The starting design was a 70-residue minibinder that sat with a largely acidic loop and its neighbouring strands against a cytidylate kinase family protein from unclassified Candidatus Micrarchaeota.

Target sequence: MIVAISGQSGCGNTTVTGILEEKHGFNRINFTFRDLAKEKETTLEDVVAKAASNPAMDLELDRRLLELVAKEKGDAVIGTRMAIWLDSQKVCNRLGVLQQKLPKIDLKVWLYAPLEVRAARNAIAKPGETPSFTKKRDEDDRKRYKTLYGVDVLEHDFVDLTVNVAKFDAESVAAIIAAAAKRIQK

Starting sequence: SEEDIEVLRKILEEKGIELFAVIDKEKNRVSIYALPEDEPNELDLITSADIDDLSEEEKALLAAAKAANQ

Structure prediction before any mutation:
Amino acid sequence: MIVAISGQSGCGNTTVTGILEEKHGFNRINFTFRDLAKEKETTLEDVVAKAASNPAMDLELDRRLLELVAKEKGDAVIGTRMAIWLDSQKVCNRLGVLQQKLPKIDLKVWLYAPLEVRAARNAIAKPGETPSFTKKRDEDDRKRYKTLYGVDVLEHDFVDLTVNVAKFDAESVAAIIAAAAKRIQK
Amino acid sequence: SEEDIEVLRKILEEKGIELFAVIDKEKNRVSIYALPEDEPNELDLITSADIDDLSEEEKALLAAAKAANQ
């Protein structure tokens, strides 16, 4: 069982996937900027400097994430901005990965919250951030993923489940996703 | 102040946030990015300003940030 979870900034992807790992038996799969720095035997500062000006760094994180997914044999969860699109033809083509070599992503989940809720959460979580930055980040992310992959992140009608994270706390969101995964698993 | 900067560093550590400063000397600008543990694949721009026109909050953020352009 492989679950992919995406949402816009401030939706709590990592909190939800952490609870799925801790309490619901999923292996959380990610490849981060820290992982890349370790692999390249360089500093995190160096990786960040390159990523700030070079979209190839984003592609490398997603490519490495797909490699980990291709090796997965158990129950797993992926919680990144692009997770629900990773097995799409557009993303696989851009990353040079054969779509048929990937295991099926069995459940695709979108975490929804209104902009004002996400902005309030981000303003608390990120010192110095103003509420307007969440809107700008949403717009910049939309442009970035359209440029990188030809994917519009606002077009997610294909997901199997949408959860309103303004209504449900993170424990409840994780329990809902786990229950949905159980219902589709044989 | 140095005390205010140290308080900010402690808050950042408690929230699991690292700050990075990217300086562009040719354009006389600094950009400060957050790399939060709860979004480890997202490099979030939190402010960008003229190096010579930083607010007091921006100065504290810059002082707490790691330099990321060597």

The binder's E39, E42 and D44 formed salt bridges within a basic cluster of target residues, R81, K126, R137 and R144. Its F20, L35 and L43 covered a hydrophobic patch around target F33, L44 and V48, and its first helix rested on target P127. All structures and changes in binding described here were predicted, not measured.

The first mutant combined the binder loop substitutions E37Y and L43R. E37 had no stable contact, whereas L43 lay against target F33, V48 and A51. For this pair, predicted binding was far lower than for the starting design. No reliable complex emerged, plausibly because arginine brought a charge onto the hydrophobic patch.

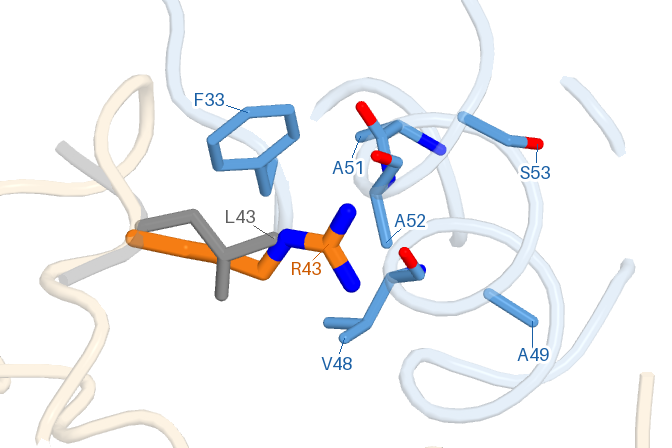
L43R is overlaid on the earlier pose near target F33, V48 and A51, with the old side chain gray, the new one orange and target residues blue. Each close-up shows one of several predicted models, with close polar atoms joined by dashes; some don't hold up in repeat predictions, and the text doesn't count them.

I17Y, in the binder's first strand, came with L61I, in its second helix. Both original residues grazed target P127, and I17 also brushed A125 and K126. The substitutions were predicted to render the binder much less potent than the incumbent, the best design so far. The mutant could not be placed with confidence, which such light contacts did not explain.

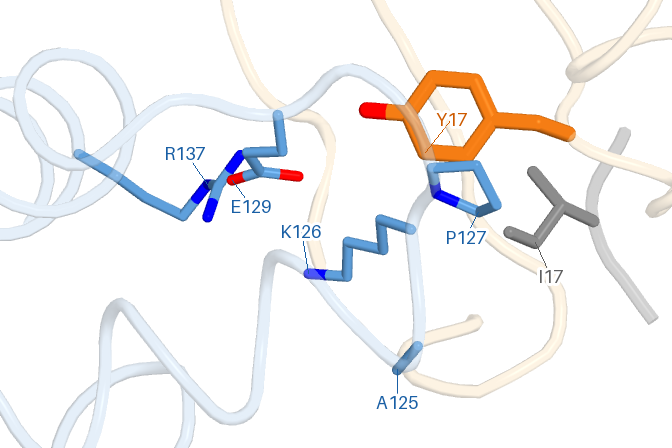
I17Y is shown beside target A125, K126 and P127.

K15L replaced a first-helix lysine hydrogen-bonded to the backbone of target I124, and D44L a third-strand aspartate paired with target K126 and R137. In terms of predicted binding, this was an improvement over the incumbent, and both were carried forward. Binder L15 rested on target I124, and binder L44 on target F133 and R137. Binder E39 gained a hydrogen bond to target S9 and a salt bridge to R137, although binder E42 lost its bridge to R81. Leucine may have added nonpolar contact while E39 took over the pairing with R137.

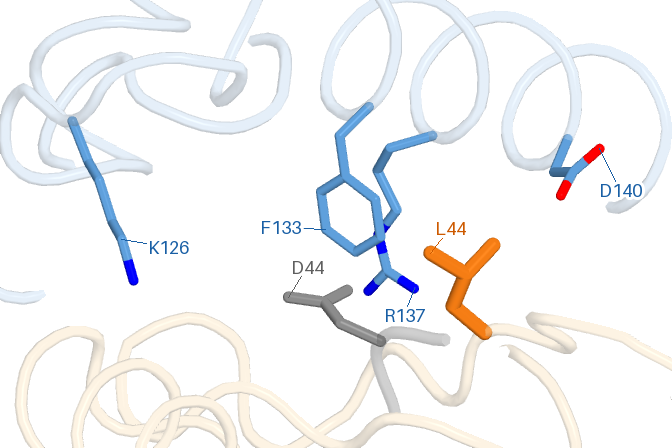
D44L is shown among target K126, F133 and R137.

The binder was next changed by F20V and I46R, at strand positions that met target L44, E45 and V48, and target F133, respectively. What followed for modelled binding was severe impairment. V20 kept the same partners, but the pose shifted and R46 only skimmed target P127. A smaller side chain at 20 and a charge at 46 could each have loosened the packing.

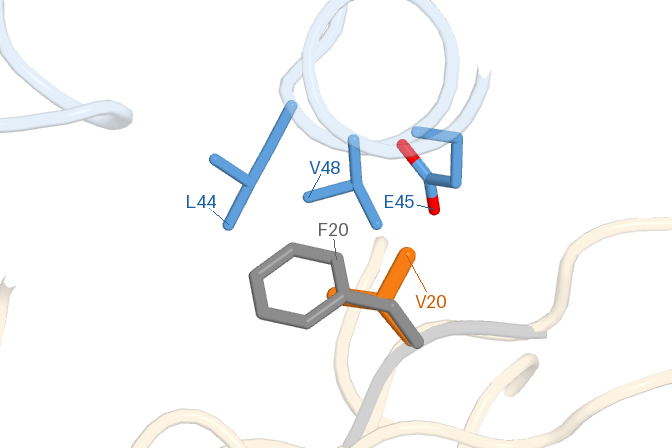
F20V is shown near target L44, E45 and V48, with the old binder overlaid on the new pose.

E18Q altered the first-strand glutamate bridged to target R34, while I46V shortened the residue lying on target F133. For this mutant, computed binding was lower. Q18 held R34 by a hydrogen bond alone and V46 had no lasting contact, so lost charge attraction, lost packing or both were probably responsible.

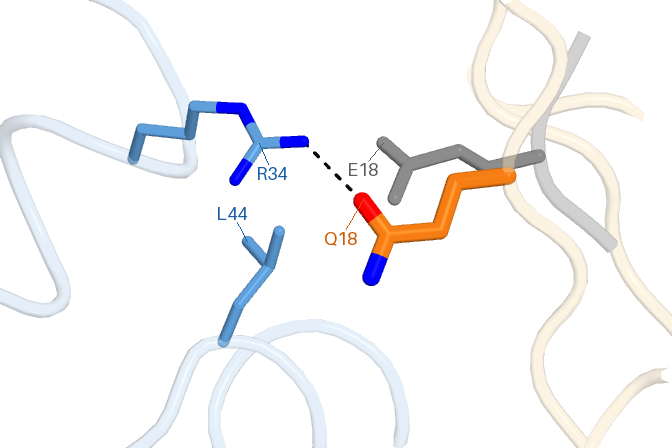
E18Q is shown with target R34 and L44.

I17F and F20L both fell in the first strand, where I17 had no stable partner and F20 covered target L44, E45 and V48. Together they were expected to make the binder far less potent. No dependable pose was found; leucine may have been a poor replacement for the aromatic ring, or position 17 may have lacked room for one.

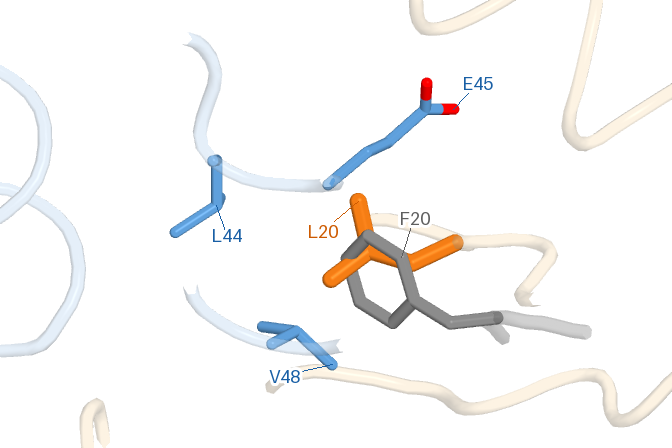
F20L is shown against target L44, E45 and V48.

E42Q and K66V neutralised two loop residues. E42 had bridged to target R144 and hydrogen-bonded to Y145 while lying near the acidic D141, and K66 had touched target E45. In predicted binding, the pair was a step backward. Q42 hydrogen-bonded to both D141 and Y145 but gave up the salt bridge, and V66 left E45. Relieving the repulsion apparently did not offset these losses.

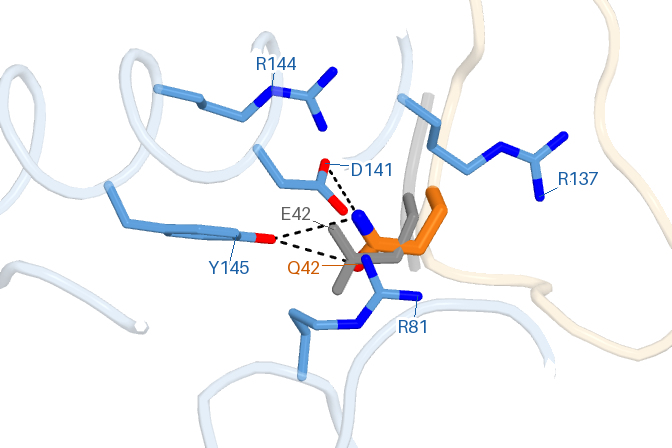
E42Q is shown among target R81, D141, R144 and Y145.

Y33N changed a second-strand residue resting on target A52, and N41D a loop residue hydrogen-bonded to target N30 and the F31 backbone. The predicted consequence was a large impairment of binding. Both new residues made only glancing contact. Unlike asparagine, the aspartate side chain cannot donate hydrogen bonds, which may have compounded the loss of the tyrosine ring.

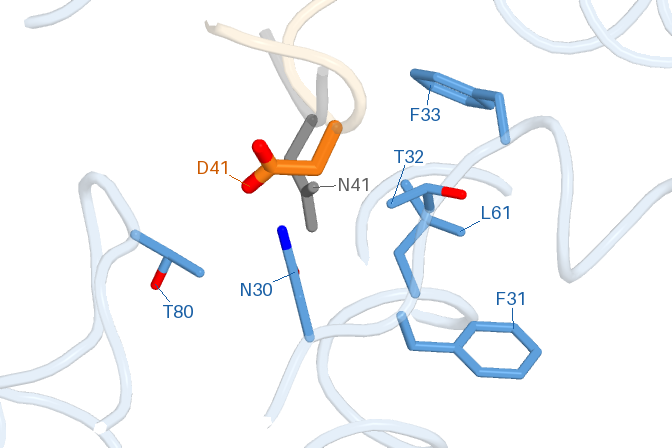
N41D is shown near target N30, F31 and L61.

P36D and L45H altered positions in the second and third strands that had no persistent target contact. For these substitutions, predicted binding was higher, and the mutant became the incumbent. D36 formed a salt bridge with target K126, and the backbone of H45 hydrogen-bonded to target K136. The aspartate plausibly supplied a countercharge that K126 had lost with D44L, although neither new substitution was tested alone.

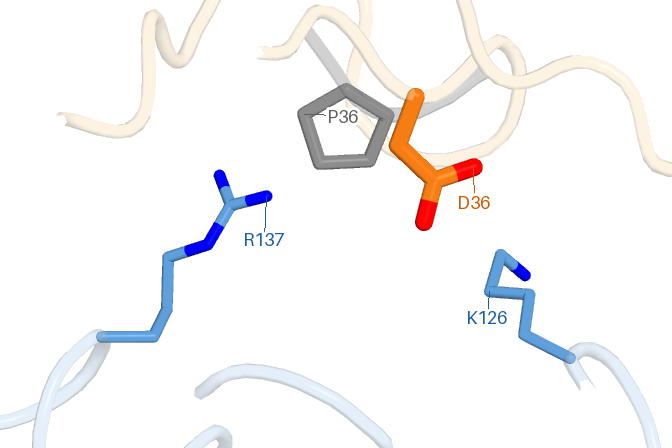
P36D is shown with target K126 and R137.

L35F and L43D replaced two leucines, the first lying on target F33 and L44, the second on target F33, V48 and A51. They were predicted to leave the binder much less potent than the incumbent. Its placement became uncertain, as with L43R, suggesting that this nonpolar patch accepted neither charge, though the bulkier F35 may also have interfered.

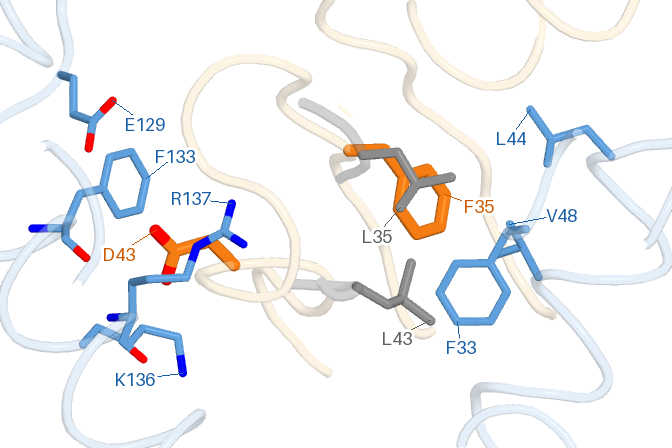
L43D and L35F are overlaid on the earlier pose near target F33, L44, V48 and F133.

V22Y enlarged a first-strand residue that grazed target A49 and A52, and L43M exchanged the leucine on target F33, V48 and A51. In terms of computed binding, this was a step back from the incumbent. Y22 settled against both alanines, and M43 kept the leucine's partners while adding A52, so the contacts did not account for the result.

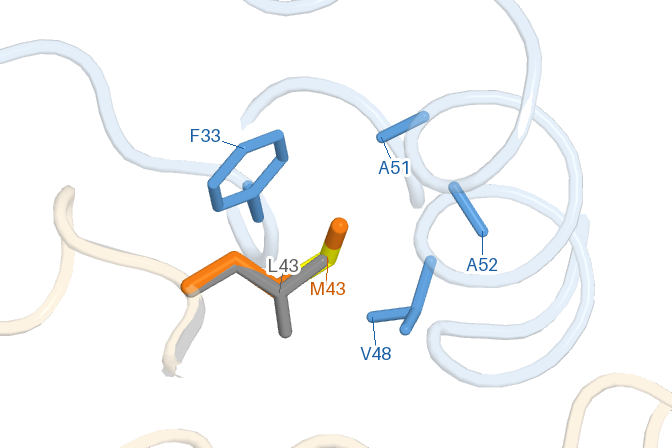
L43M is shown against target F33, V48, A51 and A52.

E18D and E42D shortened the glutamates paired with target R34 and R144, respectively. What followed was an impairment of predicted binding. D18 retained its salt bridge, whereas D42 bridged to target R81 in place of R144. Since charge was conserved, side-chain reach probably mattered at one or both positions.

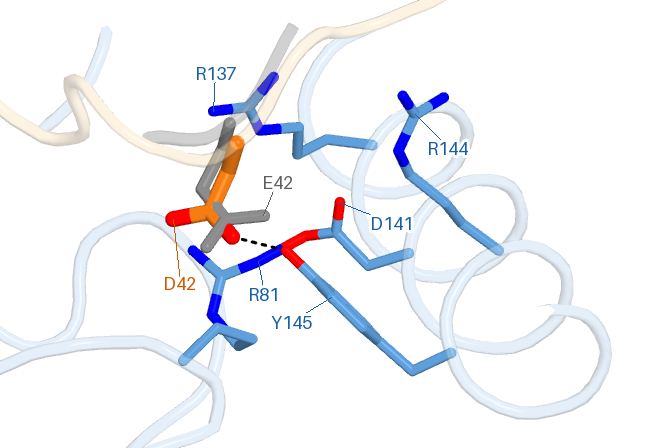
E42D is shown among target R81, R137, D141, R144 and Y145.

F20R replaced the ring on target L44, E45 and V48, and A67M a loop alanine that brushed target E45. For this combination, expected binding was far lower, and no trustworthy pose emerged. Arginine presumably suited the leucine and valine surface poorly, despite the nearby glutamate.

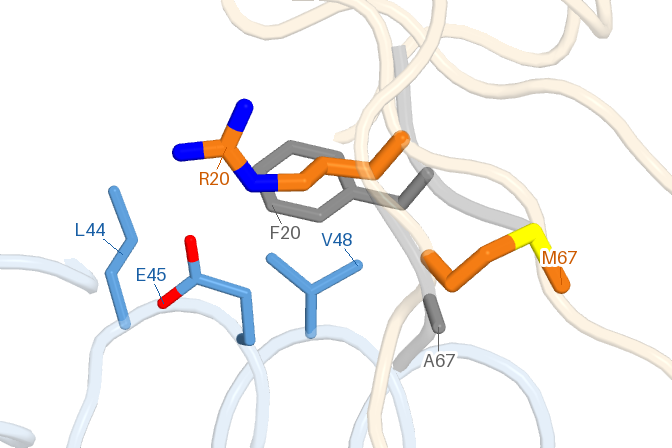
F20R and A67M are shown with target L44, E45 and V48.

P40M changed the loop proline on target T32, and H45Y the residue whose backbone bonded to target K136. The two were predicted to render the binder far less potent. Y45 kept that bond, but M40 moved against target N13, G79, T80 and R81, and binder N41 lost its hydrogen bonds to target N30 and F31. The rigid proline may have held the loop in register.

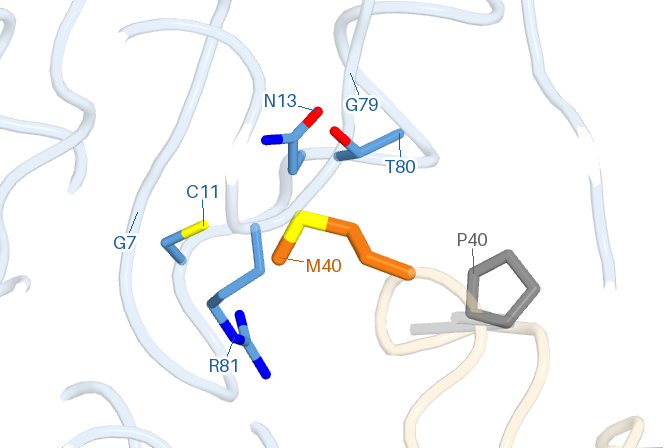
P40M is shown near target N13, G79, T80 and R81, with the old binder overlaid on the new pose.

I11E and L15A lay in the first helix, where I11 had no regular partner and L15 touched target K126 and P127. In modelled binding, they improved on the incumbent and were retained. Both E11 and A15 rested on P127. The smaller alanine may have let the helix seat better, and glutamate may have suited the basic surroundings, although it formed no salt bridge.

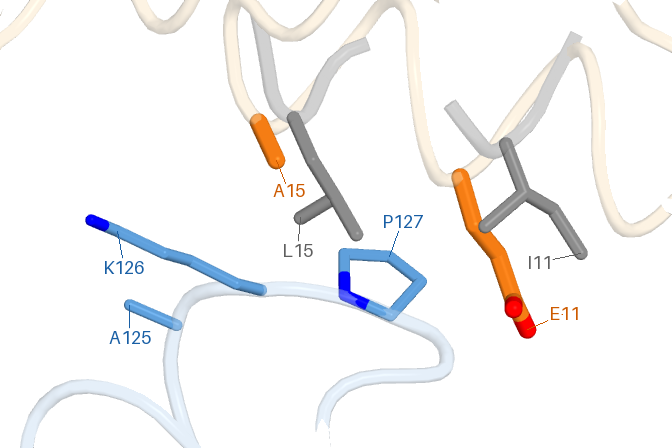
L15A and I11E are shown beside target A125, K126 and P127.

The binder was then changed by E18P and D36E, at strand residues bridged to target R34 and K126, respectively. Severe impairment of predicted binding followed, with no reliable placement. Proline removed a charge and the backbone NH used in strand pairing, making it the likelier cause, though the longer E36 could not be excluded.

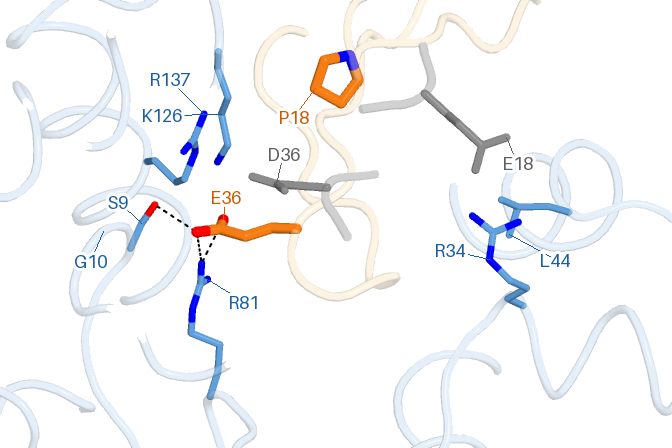
D36E and E18P are shown with target R34, K126 and R137.

E11I restored isoleucine at the helix position touching target P127, while K66Y replaced the loop lysine on target E45. For this mutant, predicted binding was much lower, and the pose was uncertain. Earlier designs had accommodated I11, so the cause may have been the tyrosine, or isoleucine in combination with A15.

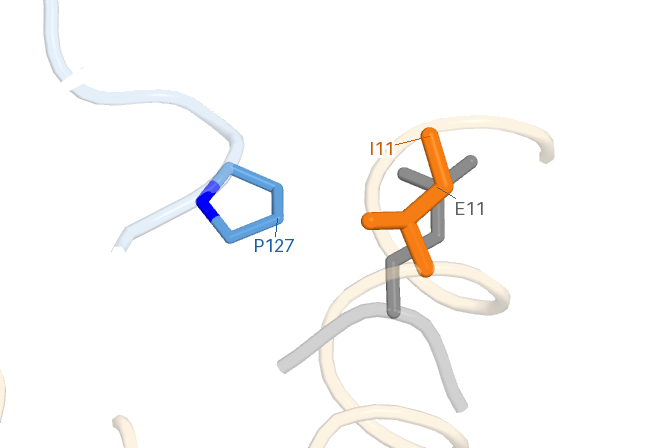
E11I is shown beside target P127.

The best design overall carried I11E, K15A (by way of leucine), P36D, D44L and L45H. It had a confidently modelled interface and was predicted to bind far better than the starting design.

Final sequence: SEEDIEVLRKELEEAGIELFAVIDKEKNRVSIYALDEDEPNELLHITSADIDDLSEEEKALLAAAKAANQ

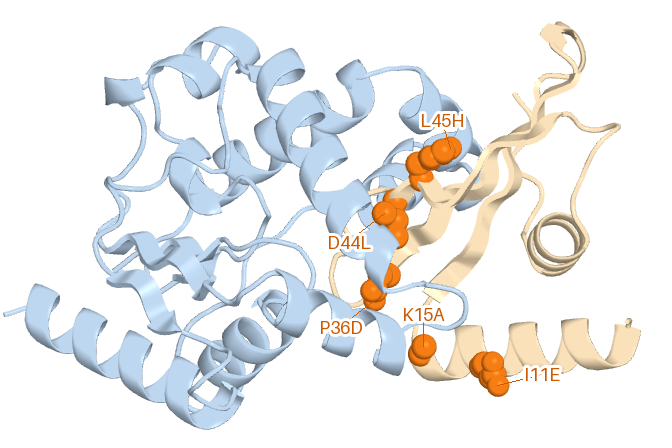
The final complex is shown with the target pale blue, the binder pale orange and side chains that differ from the start as orange spheres.

Because substitutions came in pairs, the preferences of single positions remained inferences. The predictions favored acidic binder residues facing the target's basic ones: E18 at R34, D36 at K126, E39 at R81 and R137, and E42 at R144, with glutamate's full length kept at 18 and 42. They favored nonpolar F20, L35 and L43 on the patch around target F33 and V48, and binder L44 and I46 against target R137 and F133. Binder P40 and N41 appeared to anchor the loop, K66 lay on target E45, and E11 with a small A15 suited target P127. The predictions went against mutants that placed a charge at binder position 43 or 46, removed the ring at 20, introduced one at 17, or disturbed the hydrogen bonds of N41, and additional contacts alone did not ensure better predicted binding.